# Antibody changes against a heavy-metal-associated domain

The target is a heavy-metal-associated domain-containing protein from Eubacteriales.

Target sequence: MHRVHYRIDGLINNHSKTHLKNALNKIQGVKMVNVDLERGSVEVGFDESTNATQIKNTITDTGFTILDG

Starting antibody Fv, numbered sequentially along each chain: VH: QVQLVQSGAEVKKPGASVKVSCKASGYTFTRSAIHWVRQAPGQGLEWMGTIMAGSGKTNYAQKFQGRVSMTRDTSTSTVYMELSSLRYEDTAVYYCARITSERVYVGGREVEEELSYWGQGTLVTVSS VL: QSVLTQPASVSGSPGQSITISCTGTSSDVERYKFISWYQQHPGKAPKLMIYEVSKRPSGVSSRFSGSKSGNTASLTISGLQAEDEADYYCFSYDGPNILVFGGGTKLTVL

Here is the predicted structure of the unmutated complex.
């Protein structure tokens, strides 16, 4: 299982957290999505059915900005 | 304690611009969003746009697209809203607001609460 | 953009209960999990009374409660008091950090 961790601009409340988690959980191959509102970050666990590029594209297409990672 | 303190009231003529400031304190400025909401006399609350204090990214309500500009200065923890080509209808109280979810302790238990902080409002009057 | 529709006014007598409705036009059911209610007295900034449909922030009276059915949220105020006379706005999101307010409801306590 692969994991990525990103700092995210726009993760500030439960609505934004739920919105991002729903978008990421729709990706086939995503197995775990952990959002930390206090740090403004997301950790995504995934298998070989997807990749980090698709995950990053989904984050940005959903309306968030990746700050690092 | 969290505070949002806005600049003072302004009187402007039609066609001018106004720039309202909102100075934040008591929290990590760069991990927040600041919303701008206005209220014309006797009218409801109207969202104008949101600026992300960290990245500077903005989303504007379509009604104000092309007339509104939101910026921030991370060194002073201040956001700005500028509204141009002012009309009589832009007379309103302008608020900045911060709406977040945070973990707090209530009675020794960790709970997640939504926290809503508003500036005191800035009256902008547009008159000839 | 989505619209949140509220009645223009409601009234009640001291000690009674009243309900203010808020009906949305969006088919996105996620939005109706994140309805909030704000109270605003004249000349003051809005104050958060209810968030996430039915949750009450610390310091808000238990006389205020919220619920929803489908795309309609309701704010209920029991044991009405004169100080409850104010404007009430429902609120939700139209995307991350994109806000939507209802048109507002003036509550008169008679």
């Amino acid at each position: 299982m692969h994991r990525v961790h990103y700092r995210i601009d726009g993760l500030i409340n439960n609505h934004s957290k739920t919105h991002l988690k729903n978008a990421l959980n729709k990706i086939q191959g995503v197995k775990m999505v952990n959002v930390d509102l206090e740090r403004g970050s997301v950790e995504v666990g995934f298998d070989e059915s997807t990749n980090a590029t698709q995950i990053k594209n989904t984050i940005t297409d959903t309306g968030f900005t990746i700050l690092d990672g | 304690q969290v505070q949002l303190v806005q600049s003072g009231a302004e009187v402007k003529k039609p066609g001018a611009s106004v720039k309202v400031s909102c100075k934040a304190s008591g929290y990590t400025f760069t991990r927040s969003a600041i919303h701008w909401v206005r209220q014309a006399p006797g009218q409801g609350l109207e969202w104008m746009g949101t600026i992300m204090a960290g990245s500077g990214k903005t989303n504007y309500a379509q009604k104000f697209q092309g007339r509104v500009s939101m910026t921030r200065d991370t060194s002073t923890s201040t956001v700005y809203m500028e509204l141009s080509s002012l009309r009589y209808e832009d007379t309103a109280v302008y608020y900045c607001a911060r709406i977040t979810s945070e973990r707090v302790y209530v009675g020794g238990r960790e709970v997640e609460e939504e926290l809503s902080y508003w500036g005191q409002g800035t009256l902008v009057t547009v008159s000839s | 953009q989505s619209v949140l529709t509220q009645p223009a006014s409601v009234s009640g007598s001291p000690g009674q209960s009243i309900t203010i409705s808020c009906t949305g036009t969006s088919s996105d059911v996620e939005r109706y999990k994140f309805i909030s209610w704000y109270q605003q007295h004249p000349g003051k900034a809005p104050k958060l009374m209810i968030y996430e449909v039915s949750k009450r922030p610390s310091g808000v009276s238990s006389r205020f409660s919220g619920s929803k059915s489908g795309n309609t949220a309701s704010l209920t105020i029991s044991g009405l008091q004169a100080e409850d006379e104010a404007d009430y706005y429902c609120f939700s999101y139209d995307g991350p950090n994109i806000l939507v307010f209802g048109g507002g409801t003036k509550l008169t306590v008679l």

All structures and outcomes here come from a structural model, so they are plausible predictions that no measurement has confirmed.

## The rim of the interface

Trial 1. Heavy G54, in CDR-H2, makes no lasting contact with the target. What does heavy G54A do?

Result: The design is expected to be a stronger binder and becomes the running best. A54 rests against target L67, and heavy S55 gains a backbone hydrogen bond to target D9, though heavy M52 loses target G10. The methyl group may add nonpolar contact and steady the loop.

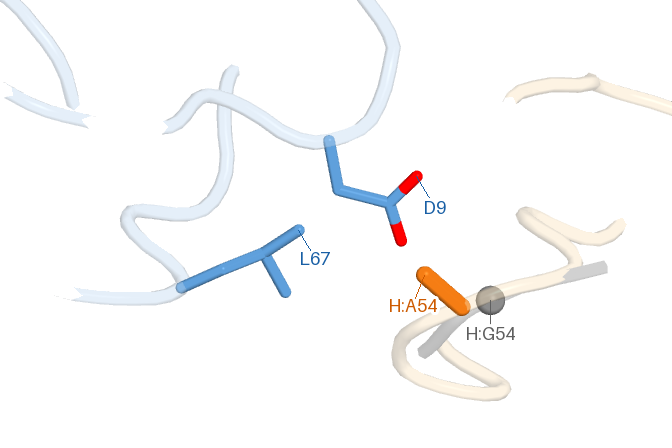
Heavy G54A near target D9 and L67, with old side chains gray, new ones orange and target residues blue. The close-ups each come from a single predicted structure, whose polar contacts are dashed; a bond that most other predictions lack is treated as absent in the text.

Trial 2. Light K33, in CDR-L1, stays clear of the target. Does reversing its charge with light K33D matter?

Result: Expected binding is about the same, and the change is dropped. D33 also stays clear, which probably explains the indifference. Elsewhere, light E30 gains a hydrogen bond to target H15 while heavy A54 loses target L67.

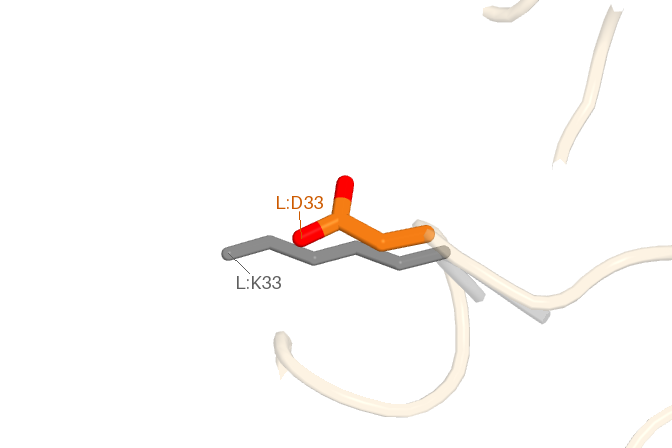
Light K33D, with no target residue near enough to draw.

## The target's helix and loops

Trial 3. Heavy R31 lies against target E38 and R39, hydrogen-bonding to the E38 backbone, while light P96 meets target H19 and F64. How do heavy R31E and light P96I fare together?

Result: A much weaker binder is expected, so the running best stays. I96 keeps proline's partners and adds target S16, but E31 only grazes target I12 and E38. Losing the hydrogen bond and placing an acid near E38 may be the cost, though P96I could contribute.

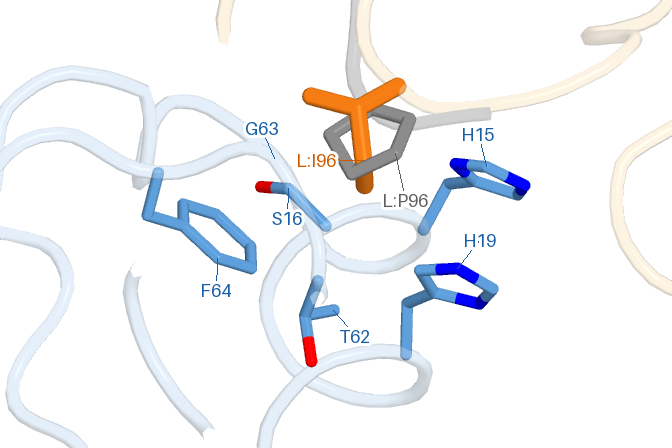
Light P96I among target H15, S16, H19 and F64.

Trial 4. Heavy T100, in CDR-H3, hydrogen-bonds to the backbone of target I12. What follows from heavy T100S?

Result: The design is expected to bind about as well, and T100 stays. S100 merely brushes target I12 and N13, suggesting that the hydrogen bond is dispensable.

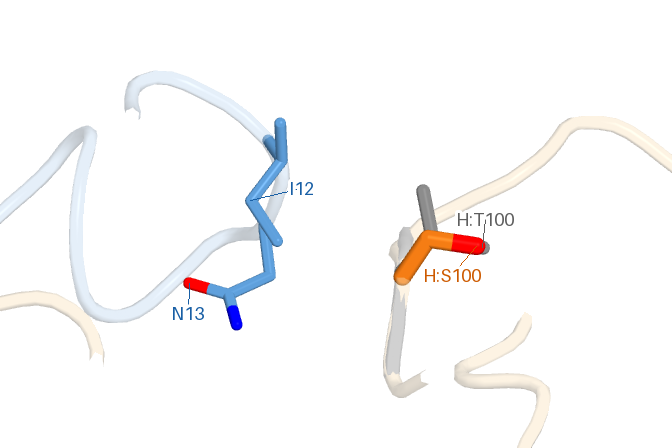
Heavy T100S beside target I12 and N13.

Trial 5. Light F34 covers N14, H15 and T18 on the target's helix, and light G95 grazes H15. What about light F34V with light G95P?

Result: The pair is expected to make a far weaker binder and is discarded. No reliable bound arrangement emerges. Valine may be too small to replace the ring, or proline may distort CDR-L3.

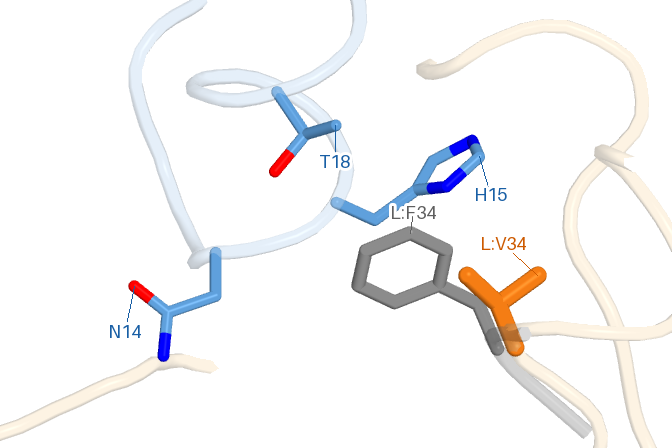
Light F34V by target N14, H15 and T18.

Trial 6. Heavy T100 bonds to the target's I12 backbone, and light F34 lies along the helix. What happens with heavy T100E and light F34E?

Result: This too is expected to be a much weaker binder and is dropped. Its placement on the target is uncertain. Burying acids against uncharged residues could be costly, but neither change can be singled out.

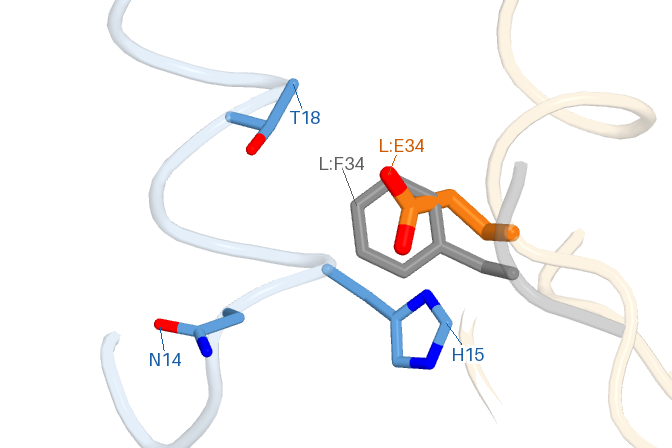
Light F34E by target N14, H15 and T18.

Trial 7. Heavy S55 nestles against target D9, hydrogen-bonding through both backbone and side chain. How does heavy S55D compare?

Result: Expect a far weaker binder, leaving the running best in place. D55 hydrogen-bonds to target T65 instead and brings its negative charge close to D9. The lost bonds probably matter, with repulsion adding to the cost.

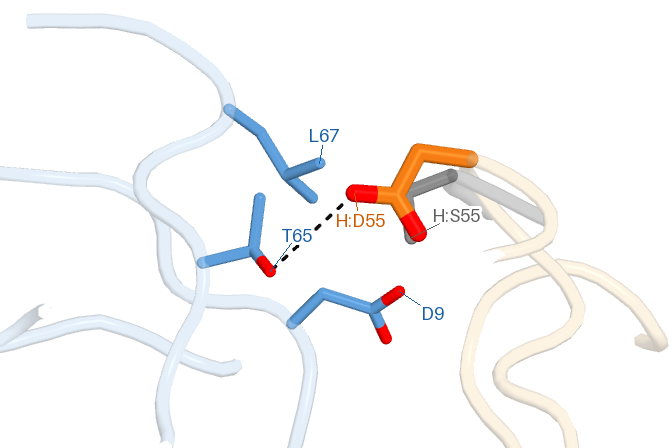
Heavy S55D near target D9, T65 and L67.

## The light-chain loops

Trial 8. Light R31, in CDR-L1, has no persistent partner on the target. What does light R31L bring?

Result: A stronger binder is expected, and the change joins heavy G54A in the running best. L31 has no persistent partner either, so the contacts do not explain the gain.

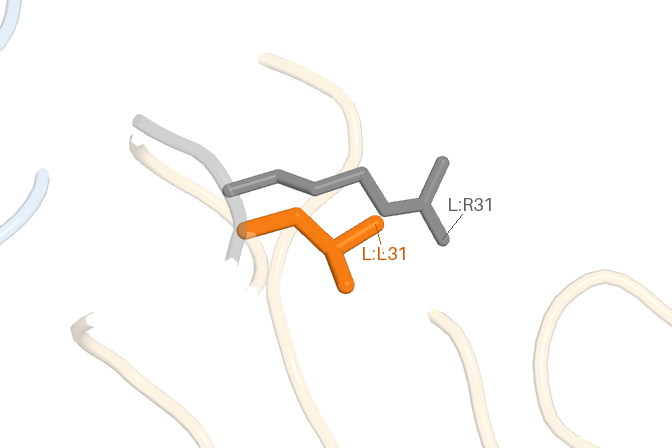
Light R31L, with no target residue close enough to show.

Trial 9. In CDR-L3, light Y93 hydrogen-bonds to target N13 and leans on H15, which light G95 skims. What comes of light Y93P and light G95P?

Result: The design is expected to be a much weaker binder and is set aside. Both prolines reach target H15, P93 with a backbone hydrogen bond, but the bond to N13 disappears. Light P96 loses target H19 and light N97 loses target G10, suggesting that the prolines reshape the loop.

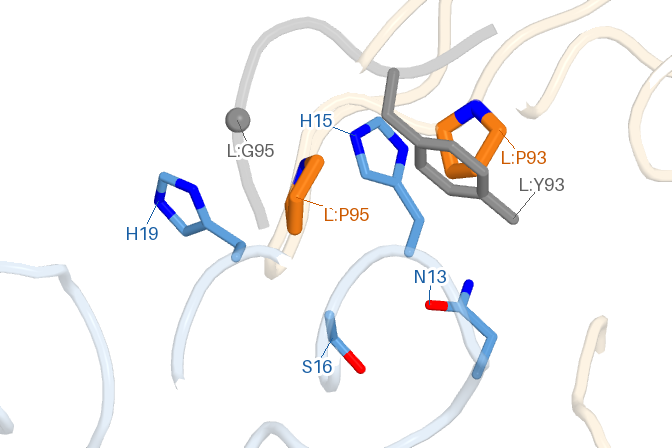
Light Y93P and G95P near target N13, H15, S16 and H19.

Trial 10. With light Y93 meeting target N13 and H15, what is the effect of light Y93E alone?

Result: Again a far weaker binder is expected, and tyrosine stays. E93 keeps both contacts, yet light E30 loses target H19 and light N97 loses target I12. The aromatic ring probably provides bulk and support that a flexible acid cannot.

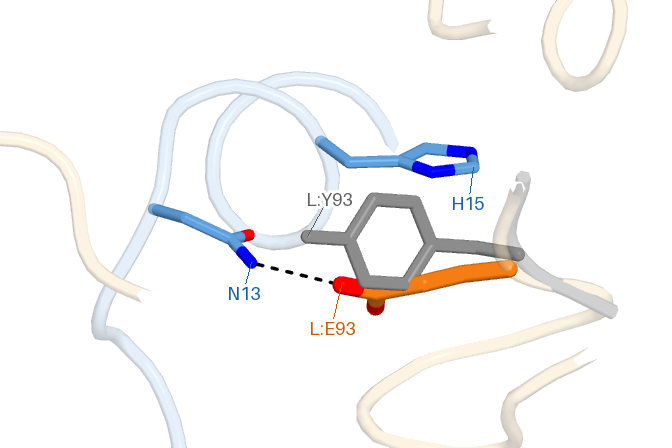
Light Y93E beside target N13 and H15.

## The heavy-chain loops and light CDR-L1

Trial 11. Heavy A33, in CDR-H1, just reaches target I12, while heavy L115, in CDR-H3, lies away from the target. How do heavy A33S and heavy L115K perform?

Result: Together they are expected to give a stronger binder, and both enter the running best. S33 skims target G10 and I12, and K115 stays clear. Heavy A54 gains a backbone hydrogen bond to target D9 and heavy S55 reaches T65, while heavy T100 and S101 lose bonds to the I12 and N14 backbones. A shift toward CDR-H2 may help, but neither change earns sole credit.

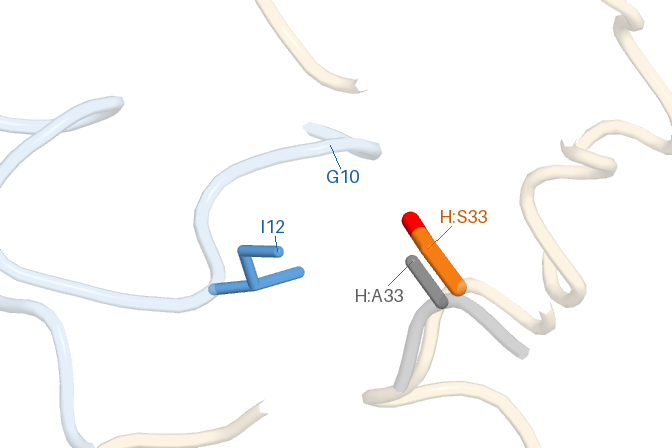
Heavy A33S next to target G10 and I12.

Trial 12. Heavy E112 brushes target N14 and L37, and light E30 hydrogen-bonds to target H19 and N22. What do heavy E112M and light E30H do?

Result: Little difference in binding is expected, so neither is kept. M112 grazes target E38. H30 lies along target H15, T18 and H19 and keeps a bond to H19, perhaps offsetting the loss of N22.

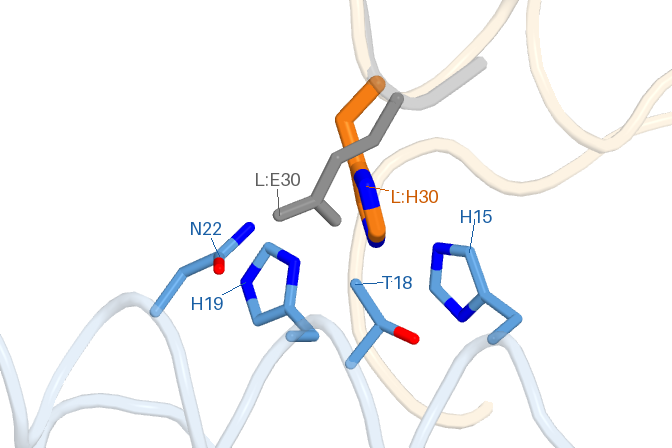
Light E30H by target H15, T18, H19 and N22.

Trial 13. Light E30 touches target H19 and bonds to it and N22. How does the nonpolar light E30I fare?

Result: An equally good binder is expected, roughly, and E30 remains. I30 rests on target T18 and H19 without hydrogen bonds, so this position seems to accept varied chemistry.

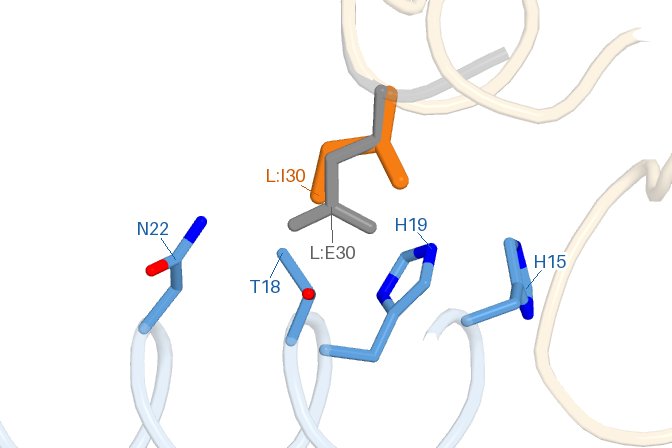
Light E30I by target H15, T18, H19 and N22.

Trial 14. Light F34 sits against target N14, H15 and T18. What does the added hydroxyl of light F34Y do?

Result: Expected binding hardly moves, and the running best stands. Y34 hydrogen-bonds to target T18 and the N14 backbone, while light E30 loses target H19 and N22. The retained ring probably matters more than the new bonds.

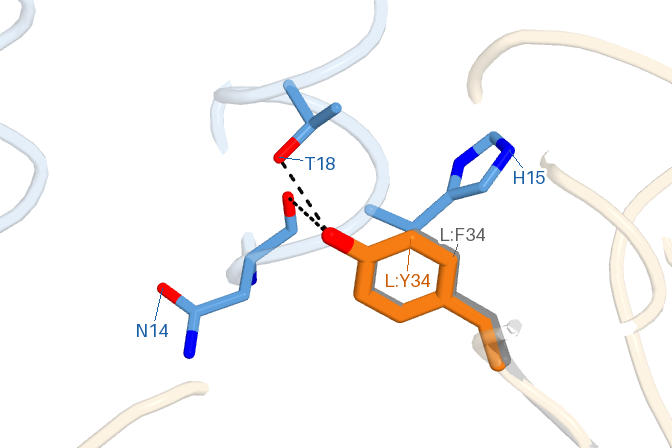
Light F34Y against target N14, H15 and T18.

Trial 15. Heavy R31 bonds to the backbones of target L37 and E38 and touches R39, while heavy I99 skims target I12 and N13. What about heavy R31K with heavy I99V?

Result: The design is expected to be neither a stronger nor a weaker binder, and is not adopted. K31 keeps the E38 backbone bond, and V99 skims the same residues as isoleucine. A long, positive hydrogen-bond donor may suffice at heavy 31.

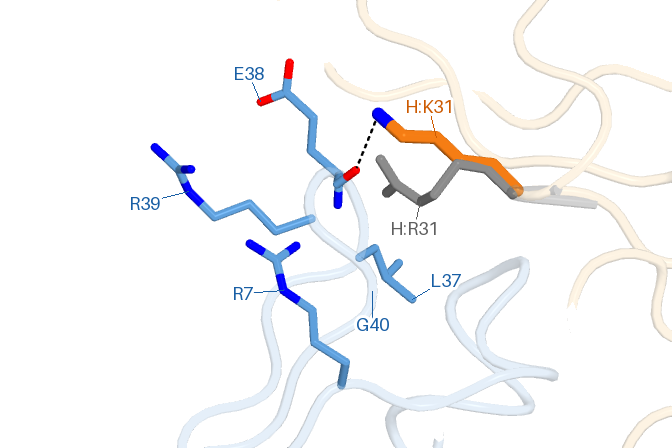
Heavy R31K near target L37, E38 and R39.

Trial 16. Light F34 spans target N14, H15 and T18, and light G95 lightly meets H15. What follows from light F34L and light G95A?

Result: A weaker binder is expected, so both are dropped. L34 touches only H15, A95 loses touch with the target, and light E30 loses target H19 and N22. Leucine probably covers the helix less well than a ring, although G95A may share responsibility.

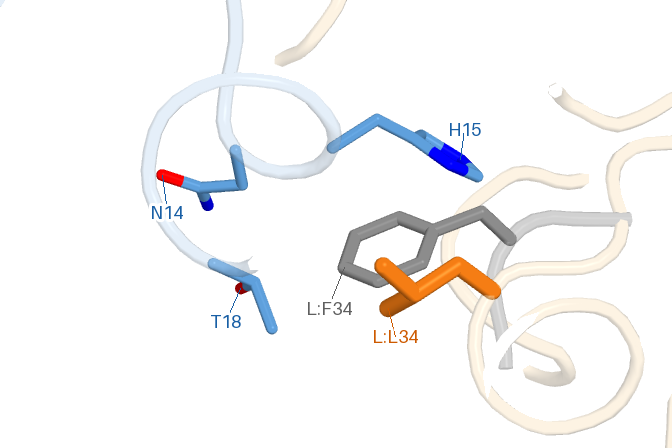
Light F34L by target N14, H15 and T18.

Trial 17. Heavy S33 sits just within reach of target G10 and I12. What happens with heavy S33E?

Result: The change is expected to yield a much weaker binder and is not kept. E33 presses on I12, and heavy T100 and S101 regain their bonds to the target's backbone, but heavy A54 loses target D9 and heavy S55 loses T65. A larger, charged side chain against nonpolar I12 may displace CDR-H2.

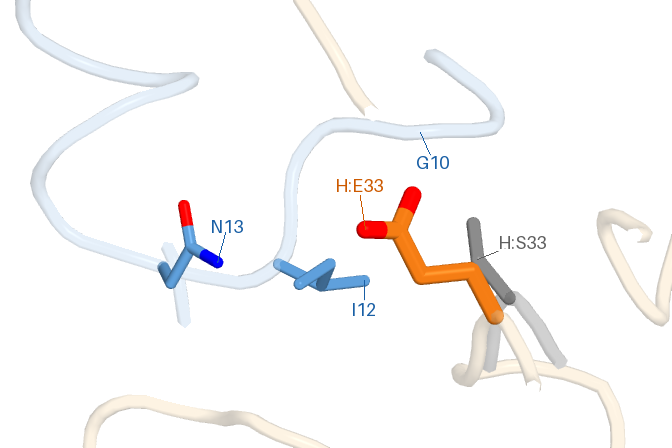
Heavy S33E near target G10, I12 and N13.

Trial 18. Heavy S55 bonds to target D9 through backbone and side chain, and touches T65. How does heavy S55N compare?

Result: A far weaker binder is expected, so serine stays. N55 keeps the backbone bond and T65, but loses the side-chain bond to D9. Since neutral asparagine also fares badly, repulsion is unlikely to be all that troubles aspartate. Serine's small hydroxyl seems to be what fits.

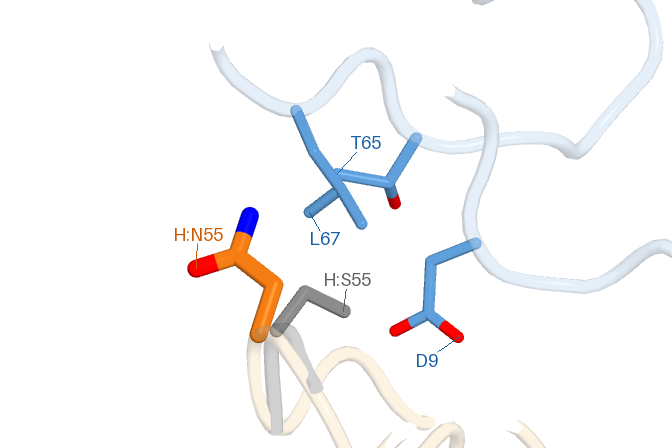
Heavy S55N near target D9, T65 and L67.

## The whole interface

The overall best comes from trial 11 and carries heavy A33S, G54A and L115K with light R31L. It is expected to be a much stronger binder than the start, and its interface is modelled with confidence.

Final design: VH: QVQLVQSGAEVKKPGASVKVSCKASGYTFTRSSIHWVRQAPGQGLEWMGTIMAASGKTNYAQKFQGRVSMTRDTSTSTVYMELSSLRYEDTAVYYCARITSERVYVGGREVEEEKSYWGQGTLVTVSS VL: QSVLTQPASVSGSPGQSITISCTGTSSDVELYKFISWYQQHPGKAPKLMIYEVSKRPSGVSSRFSGSKSGNTASLTISGLQAEDEADYYCFSYDGPNILVFGGGTKLTVL

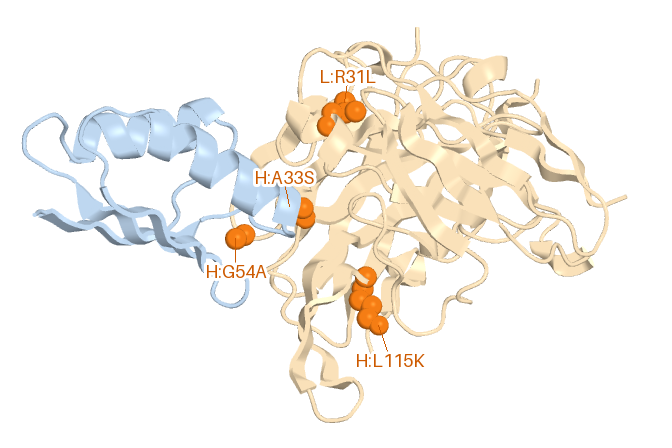
The final complex, with the target pale blue, the binder pale orange and side chains that differ from the start as orange spheres.

What does this target want? Around target D9, T65 and L67, the predictions favor alanine at heavy 54 and serine at heavy 55. Beside target I12, they favor a small residue at heavy 33, and near target E38, arginine or lysine at heavy 31. Along target N13 to T18, they favor aromatic rings: tyrosine at light 93, and phenylalanine or tyrosine at light 34. Light 30 is forgiving.

Heavy M52, S101, R103 and E114 and light E52, P96 and N97 also contact the target, R103 through a salt bridge to E38, but none is changed alone. The predictions argue against acids at heavy 33, heavy 55 and light 93, and against asparagine at heavy 55. Less firmly, since these come in paired changes, they disfavor acids at heavy 31 and 100, losing the ring at light 34, and extra prolines in CDR-L3.